Researcher: How does an antibody grip a patch of mostly loops, where acidic and basic side chains lie close together among a few leucines? The target is a pentapeptide repeat-containing protein from a Gammaproteobacteria bacterium.

Target sequence: MIVIYDKKGFNPLLTLEGDTLSGRDLRGAQLQEANLVQVDLSKADLSGADLSHADLRLANLRGARLDGCNLSHADLGGADLSQASLLQARLGGANLSDAQYEATALSAAILQQESTIALDALQKNPDGGKP

Starting antibody Fv: VH: DVQLQESGPSLVKPSQTLSLTCSVTGDSITSNSWSWIRKFPGNRLEYMGYVSEFGKPFYNPSLKSRISITRDTSKNQYYLDLNSVTTEDTATYYCANGYSEYWGQGTLVTVSA VL: DIVLTQSPATLSVTPGNSVSLSCRASQSVNDFLHWYQQKSHESPRLLIKYASELVSGIPSRFSGSGSGTDFTLSINSVETEDFGMYFCQQLQGMPYTFGGGTKLEIK

Backbone model:
């Protein structure tokens, strides 16, 4: 059994059967403010989930499906988003410092002016966009 | 053992709403996601949409505002409503779970004046 | 929408021979690709999930391979009950589109 708490640690947000979130169907999950630090979410389907303000630092999101999800103000510092899909994901105000991702996946997301994502992506791909 | 069974009318007139029910046994409606898929004459399959384990619906953009997928946890059923049908909506309609691991038997719906 | 192109459209085979069916995606679907068999007047039956994982209860003569955009369903030593339609489906992103199918028929 897995319980996902908010980042303050007081409130359970989601309780799931099993012992891993890898490959899990989490489409449309309400995970605002979730504590997901260092969690294995590889190949999980988070399409349409609300992860706004979540703490995803150092999370494993390799191959995860994040299409249409809300990552506004999420902390993805050091997270691994290699091979992740971010089509129409909202990333306004999200932190992607030291995260791994493909430039093409980021370009499919919805970016906003104050997002560290847009600044980091432009600065980290000076030679024509190769990850 | 999960079983899904479609039910509803086999004939619908153009411009009306096509309404189908999927009855689920062997699993709780809240323990999975649930989808509708249709097969047109000529063997073309179209994914219509799903309702997630958390109750949130997601639809094929080609069906936009015509489609609604809902569920009733007390009856362990979920539903398809397709508005403003035309003869082009004539198809066999399937309910299915999760990522389409289990399918219902299918129900042919003909749209005809 | 992600387009899945299945080839050939029809494949004629003598029972006992082996065949391969192709599914190609218009963009990467990683390994989020399922294979289905559908016989006349039946519902689709899942054979292979996530490109290569054989579903419990499906005969071991079926196998799947590939990732990204290029996928293959293989049937070693085709049996008479294997004739019918075969579809691929991508599950990378909505809408979860299907290929046009390959008809496997007796030669």
């Amino acid at each position: 059994m897995i319980v996902i708490y908010d980042k303050k640690g007081f409130n359970p947000l989601l309780t799931l059967e099993g012992d891993t979130l890898s490959g899990r169907d989490l489409r449309g999950a309400q995970l605002q403010e979730a504590n997901l630090v260092q969690v294995d979410l590889s190949k999980a389907d988070l399409s349409g989930a609300d992860l706004s303000h979540a703490d995803l630092r150092l999370a494993n999101l390799r191959g995860a499906r994040l299409d249409g999800c809300n990552l506004s103000h999420a902390d993805l510092g050091g997270a691994d988003l290699s091979q992740a899909s971010l089509l129409q994901a909202r990333l306004g105000g999200a932190n992607l410092s030291d995260a791994q991702y493909e430039a093409t996946a980021l370009s499919a997301a919805i970016l906003q002016q104050e997002s560290t994502i847009a600044l980091d992506a432009l600065q980290k791909n000076p030679d024509g966009g190769k990850p | 053992d999960v079983q899904l069974q479609e039910s509803g009318p086999s004939l619908v007139k153009p411009s009306q709403t096509l309404s189908l029910t999927c009855s689920v046994t062997g699993d709780s409606i809240t323990s999975n996601s649930w989808s509708w898929i249709r097969k047109f004459p000529g063997n073309r399959l179209e994914y219509m949409g799903y309702v997630s384990e958390f109750g949130k619906p997601f639809y094929n953009p080609s069906l936009k505002s015509r489609i609604s997928i809902t569920r009733d946890t007390s009856k362990n059923q979920y539903y398809l409503d397709l508005n403003s049908v035309t003869t082009e909506d004539t198809a066999t309609y399937y309910c299915a779970n999760g990522y389409s691991e289990y399918w219902g038997q299918g129900t042919l719906v003909t749209v005809s004046a | 929408d992600i387009v899945l192109t299945q080839s050939p459209a029809t494949l004629s085979v003598t029972p006992g021979n082996s065949v391969s069916l192709s599914c190609r995606a218009s963009q990467s679907v990683n390994d989020f690709l399922h294979w289905y068999q559908q016989k006349s007047h039946e519902s689709p039956r899942l054979l292979i999930k996530y490109a290569s994982e054989l579903v419990s209860g499906i005969p071991s003569r079926f196998s799947g391979s590939g990732s990204g955009t290029d996928f293959t369903l293989s049937i070693n030593s085709v049996e008479t009950e294997d004739f019918g339609m075969y579809f691929c489906q991508q599950l990378q992103g909505m809408p979860y589109t299907f290929g046009g199918g390959t008809k496997l028929e007796i030669k």

Modeller: It has to suit both charges while covering the nonpolar surface. All structures and outcomes here are computed, not measured. Numbering runs sequentially along each chain; residues marked heavy or light are the antibody's, and the rest are the target's. Each step is compared with the current lead, initially the starting design.

Researcher: What do heavy Tyr50Ala, Ser52Asp and Phe54Asp do together?

Modeller: They are predicted to weaken binding greatly, and no reliable pose emerges. In CDR-H2, heavy Tyr50 and Ser52 hold Arg27, while heavy Phe54 covers Leu14, Leu26 and Ala29. Trading rings for a methyl and a charge probably sacrifices that packing.

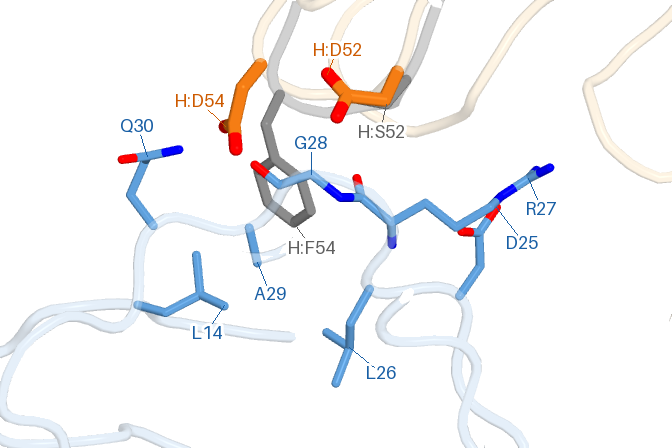
Heavy Phe54Asp and Ser52Asp overlaid on the earlier pose near Leu14, Leu26 and Arg27, with old side chains gray, new ones orange and target residues blue. In every panel, a dashed line is a polar contact in that particular model; the discussion ignores those that don't recur across predictions.

Researcher: And heavy Glu53Lys?

Modeller: Predicted affinity is higher, making this the current lead. The glutamate only grazes Leu16 and Asp25; lysine lies against Asp25 and hydrogen-bonds to its backbone. A positive charge plausibly suits that acidic neighbour, despite Arg24 nearby.

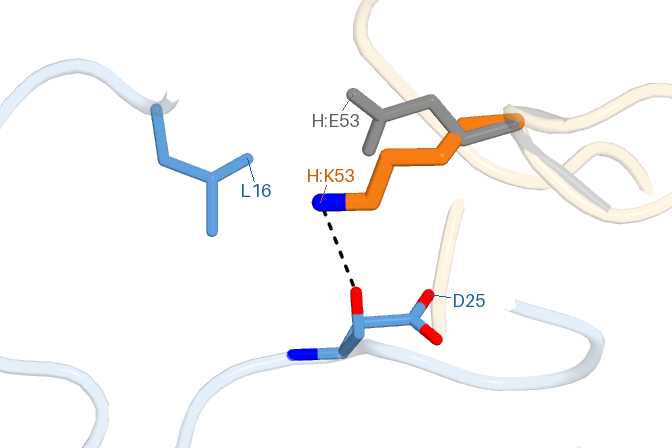
Heavy Glu53Lys beside Leu16 and Asp25.

Researcher: What about heavy Ser33Gly and Ser52Tyr with light Phe32His?

Modeller: These are predicted to destabilize the complex severely, leaving its arrangement uncertain. Heavy Ser33 in CDR-H1 normally hydrogen-bonds to Asp25 and Arg27, which a glycine side chain cannot do. Tyrosine may crowd Arg27, and histidine may cover Lys43 and Arg65 less well.

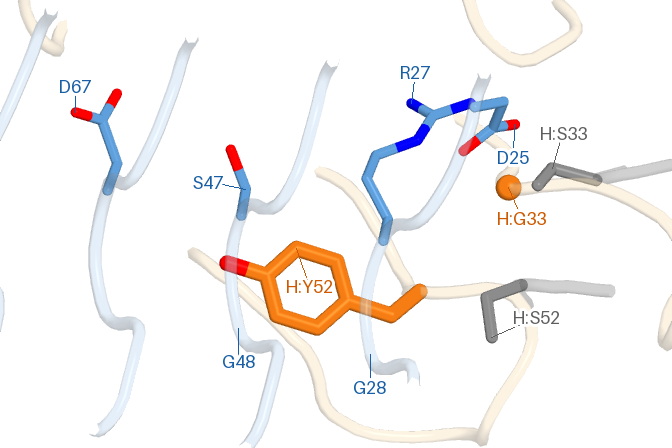
Heavy Ser52Tyr and Ser33Gly near Asp25 and Arg27.

Researcher: Suppose we combine heavy Lys56Val with light Gln92Phe and Gly93Ser?

Modeller: The trio is predicted to strengthen binding and becomes the current lead. In CDR-L3, two marginal positions engage: light Phe92 rests on Ala84 and Ser85, and light Ser93 hydrogen-bonds to Asp67 and Ser85. Heavy Val56 still touches Gly28 but loses lysine's bond to the Gly48 backbone. The credit cannot be divided.

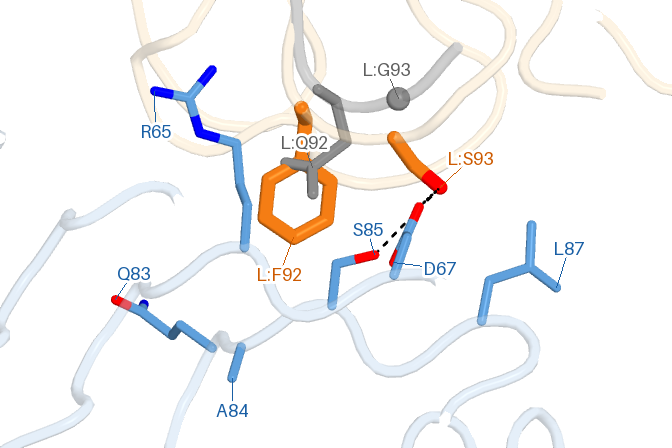
Light Gln92Phe and Gly93Ser near Asp67, Ala84 and Ser85.

Researcher: How do heavy Gly98Ser and Tyr99His fare with light Phe92Glu?

Modeller: Predicted affinity is far lower, with no dependable pose. In the lead's CDR-H3, heavy Gly98 bonds to Arg27 through its backbone, and heavy Tyr99 spans Asp25, Arg27, Asp45 and Arg65. Histidine may fall short, while glutamate puts charge where a ring sat.

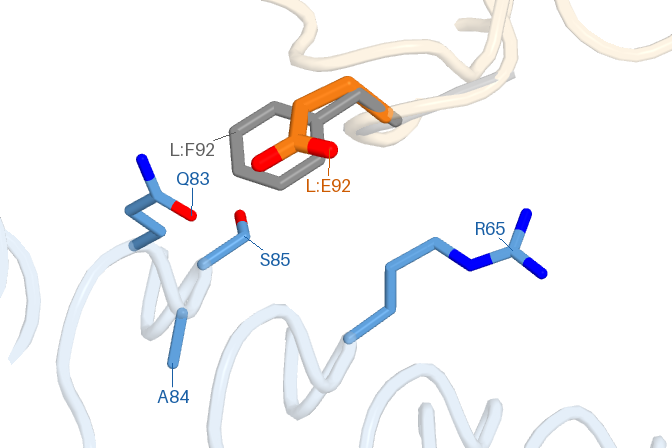
Light Phe92Glu overlaid on the earlier pose near Ala84 and Ser85.

Researcher: And heavy Gly98Ser with light Asp31Gly and Phe92His?

Modeller: This set is predicted to weaken binding. The backbone bond from heavy 98 to Arg27 disappears, as does the salt bridge from light Asp31 in CDR-L1 to Lys43. Light His92 hardly reaches the target. Any of these losses could contribute.

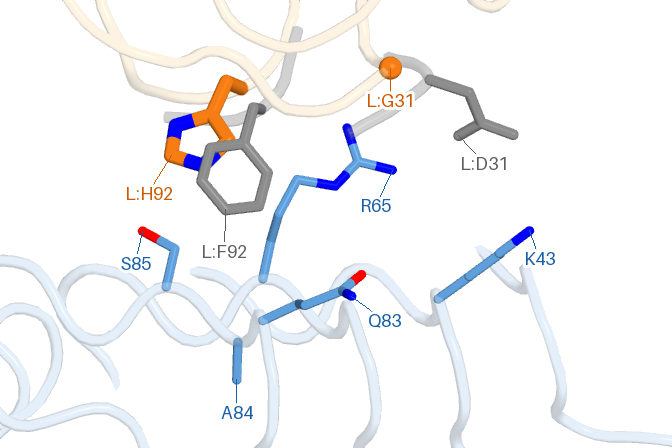
Light Phe92His and Asp31Gly near Lys43, Ala84 and Ser85.

Researcher: What does heavy Phe54Leu do alone?

Modeller: It is predicted to destabilize the complex markedly. Phenylalanine reaches Leu14, Leu26, Gly28 and Ala29; leucine keeps only Ala29. Heavy Tyr99 also loses packing on Asp45 and Arg65. Hydrophobicity alone seems insufficient without the ring's breadth.

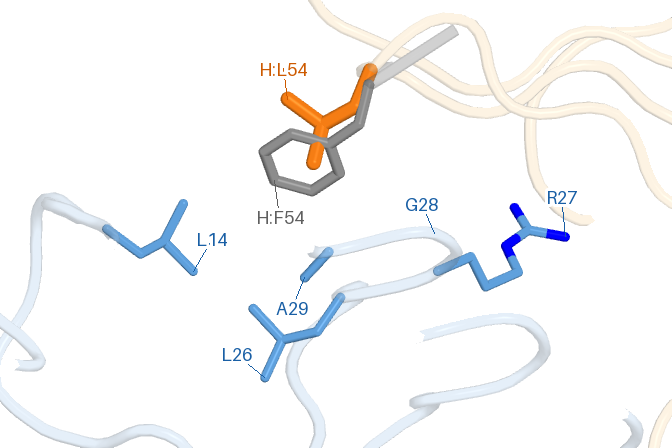
Heavy Phe54Leu beside Leu14, Leu26 and Ala29.

Researcher: How about heavy Val56Phe with light Leu91Tyr and Tyr96Arg?

Modeller: Predicted affinity falls steeply. Heavy Phe56 adds contact with Gln30, and light 91 keeps its backbone bond to Arg65. Light Arg96 forms a salt bridge with Asp45 but sits near Arg27 and Arg65, so repulsion may outweigh the gain.

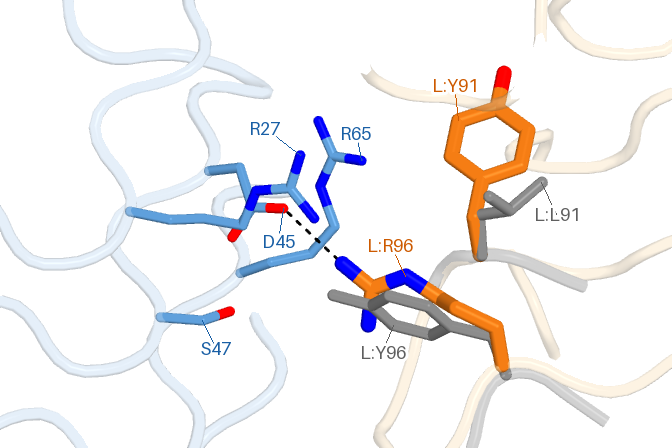
Light Tyr96Arg and Leu91Tyr near Arg27, Asp45 and Arg65.

Researcher: And heavy Phe54Leu with light Asp31Asn and Phe32Asp?

Modeller: Binding is predicted to be much weaker, and the pose is unresolved. Besides the leucine, costly by itself, the substitutions remove the charge that pairs with Lys43 and the ring lying on Lys43 and Arg65.

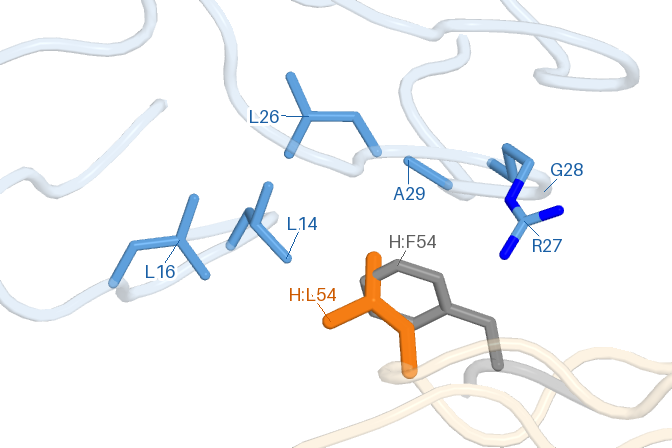
Heavy Phe54Leu near Leu14, Leu26 and Ala29.

Researcher: What happens with light Phe92Trp?

Modeller: Predicted affinity is lower. Tryptophan lies on Arg65 and Ser85 but gives up Ala84, and heavy Tyr99 loses its packing on Arg65. The larger ring may fit this spot less well.

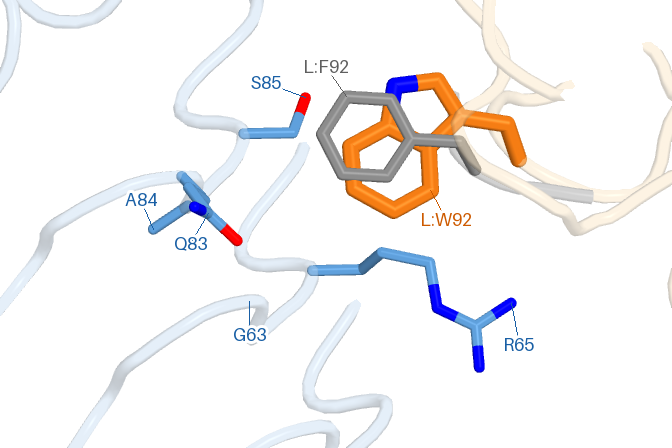
Light Phe92Trp near Arg65, Ala84 and Ser85.

Researcher: And light Met94His?

Modeller: It is predicted to stabilize the complex, giving a new current lead. Histidine keeps methionine's backbone bond to Asp67 and adds packing and a side-chain hydrogen bond there, a plausible advantage for a polar ring beside a carboxylate. Light Tyr96 also bonds to Arg27, though heavy Phe58 leaves Asp67 and Gly68.

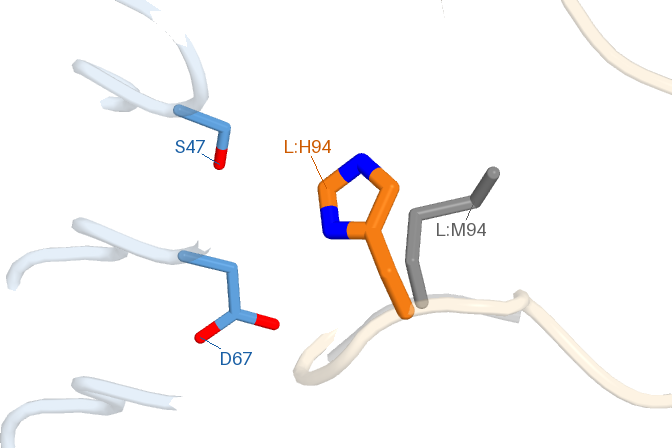
Light Met94His beside Ser47 and Asp67.

Researcher: What about heavy Ser33Asp?

Modeller: Predicted affinity is essentially unchanged, so serine stays. Serine hydrogen-bonds to both Asp25 and Arg27. Aspartate makes a salt bridge with Arg27 but brings like charge near Asp25, and the effects probably cancel.

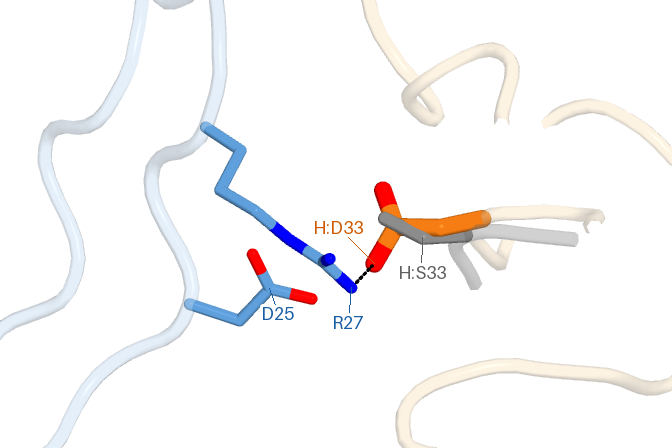
Heavy Ser33Asp beside Asp25 and Arg27.

Researcher: How do heavy Tyr50Ile and Phe54Ile do with light Ser93Thr?

Modeller: They are predicted to weaken binding sharply. Heavy Ile50 loses Arg27, heavy Ile54 leaves the leucine patch, and light Thr93 bonds to Ser85 instead of Asp67. Branched chains seem poor stand-ins for these rings, even though heavy Lys53 gains a salt bridge with Asp25.

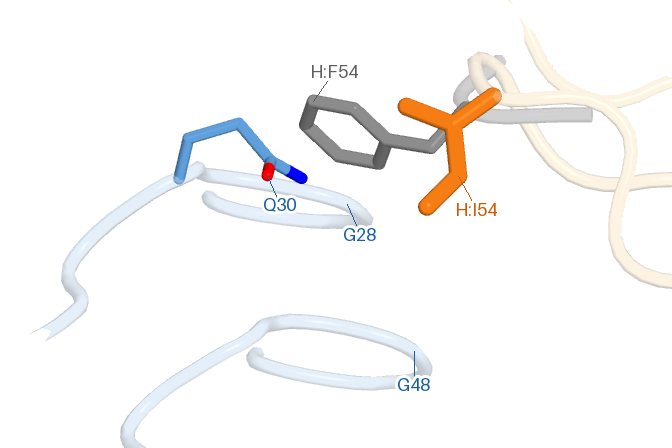
Heavy Phe54Ile near Gly28, Gln30 and Gly48, with the earlier binder overlaid on the new pose.

Researcher: And heavy Ser52Pro, Phe54Leu and Tyr99Arg?

Modeller: Predicted affinity is far lower, and the antibody shifts. Proline loses the hydrogen bond to Arg27's backbone, leucine misses Leu14 and Leu26, and arginine only skims the surface, without tyrosine's bonds to Asp25 and Asp45.

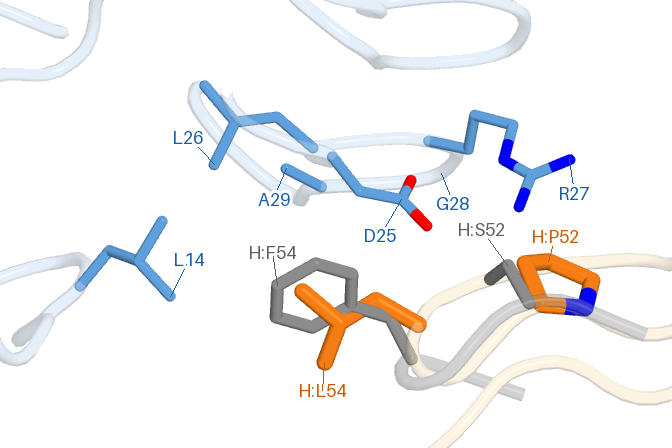
Heavy Phe54Leu and Ser52Pro near Leu14, Leu26 and Arg27.

Researcher: What of heavy Ser33Gln with light Phe32Gln and Tyr96Asp?

Modeller: They are predicted to destabilize the complex greatly. Heavy Gln33 touches Asp25 and Arg27 without serine's hydrogen bonds, and light Gln32 has no lasting contact. Light Asp96 trades a bond to Arg27 for a salt bridge with Arg65, apparently too little compensation.

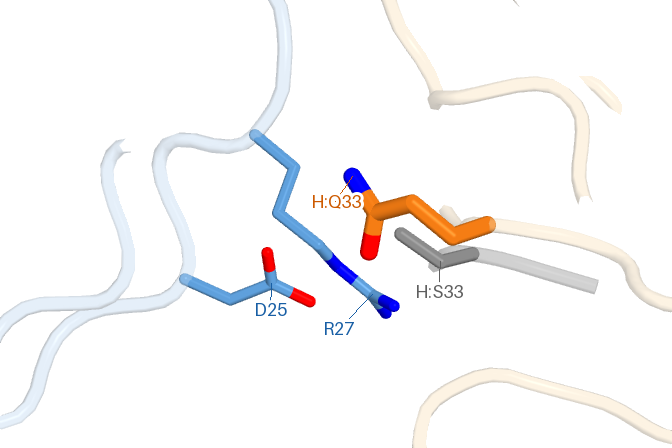
Heavy Ser33Gln beside Asp25 and Arg27.

Researcher: Which design is best overall?

Modeller: The one carrying heavy Glu53Lys and Lys56Val with light Gln92Phe, Gly93Ser and Met94His. Its predicted affinity is much higher than the starting design's, and its interface is modelled with confidence.

Final sequence: VH: DVQLQESGPSLVKPSQTLSLTCSVTGDSITSNSWSWIRKFPGNRLEYMGYVSKFGVPFYNPSLKSRISITRDTSKNQYYLDLNSVTTEDTATYYCANGYSEYWGQGTLVTVSA VL: DIVLTQSPATLSVTPGNSVSLSCRASQSVNDFLHWYQQKSHESPRLLIKYASELVSGIPSRFSGSGSGTDFTLSINSVETEDFGMYFCQQLFSHPYTFGGGTKLEIK

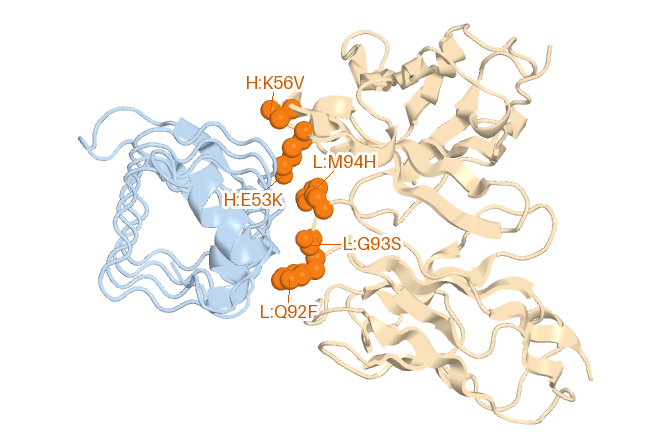
The whole final complex, with the target pale blue, the antibody pale orange and side chains that differ from the start as orange spheres.

Researcher: So what does this target want?

Modeller: The predictions favor phenylalanine at heavy 54 over Leu14, Leu26 and Ala29, phenylalanine rather than tryptophan at light 92, lysine at heavy 53 beside Asp25, and histidine at light 94 against Asp67. Heavy 33 accepts serine or aspartate.

With evidence only from combined substitutions, they also favor rings at heavy 50, heavy 99 and light 32 against the arginines, hydrogen-bonding serines at heavy 52 and light 93, and aspartate at light 31 for Lys43. They argue against replacing the central rings with aliphatic or charged side chains, and against adding a salt bridge without checking for like charges nearby.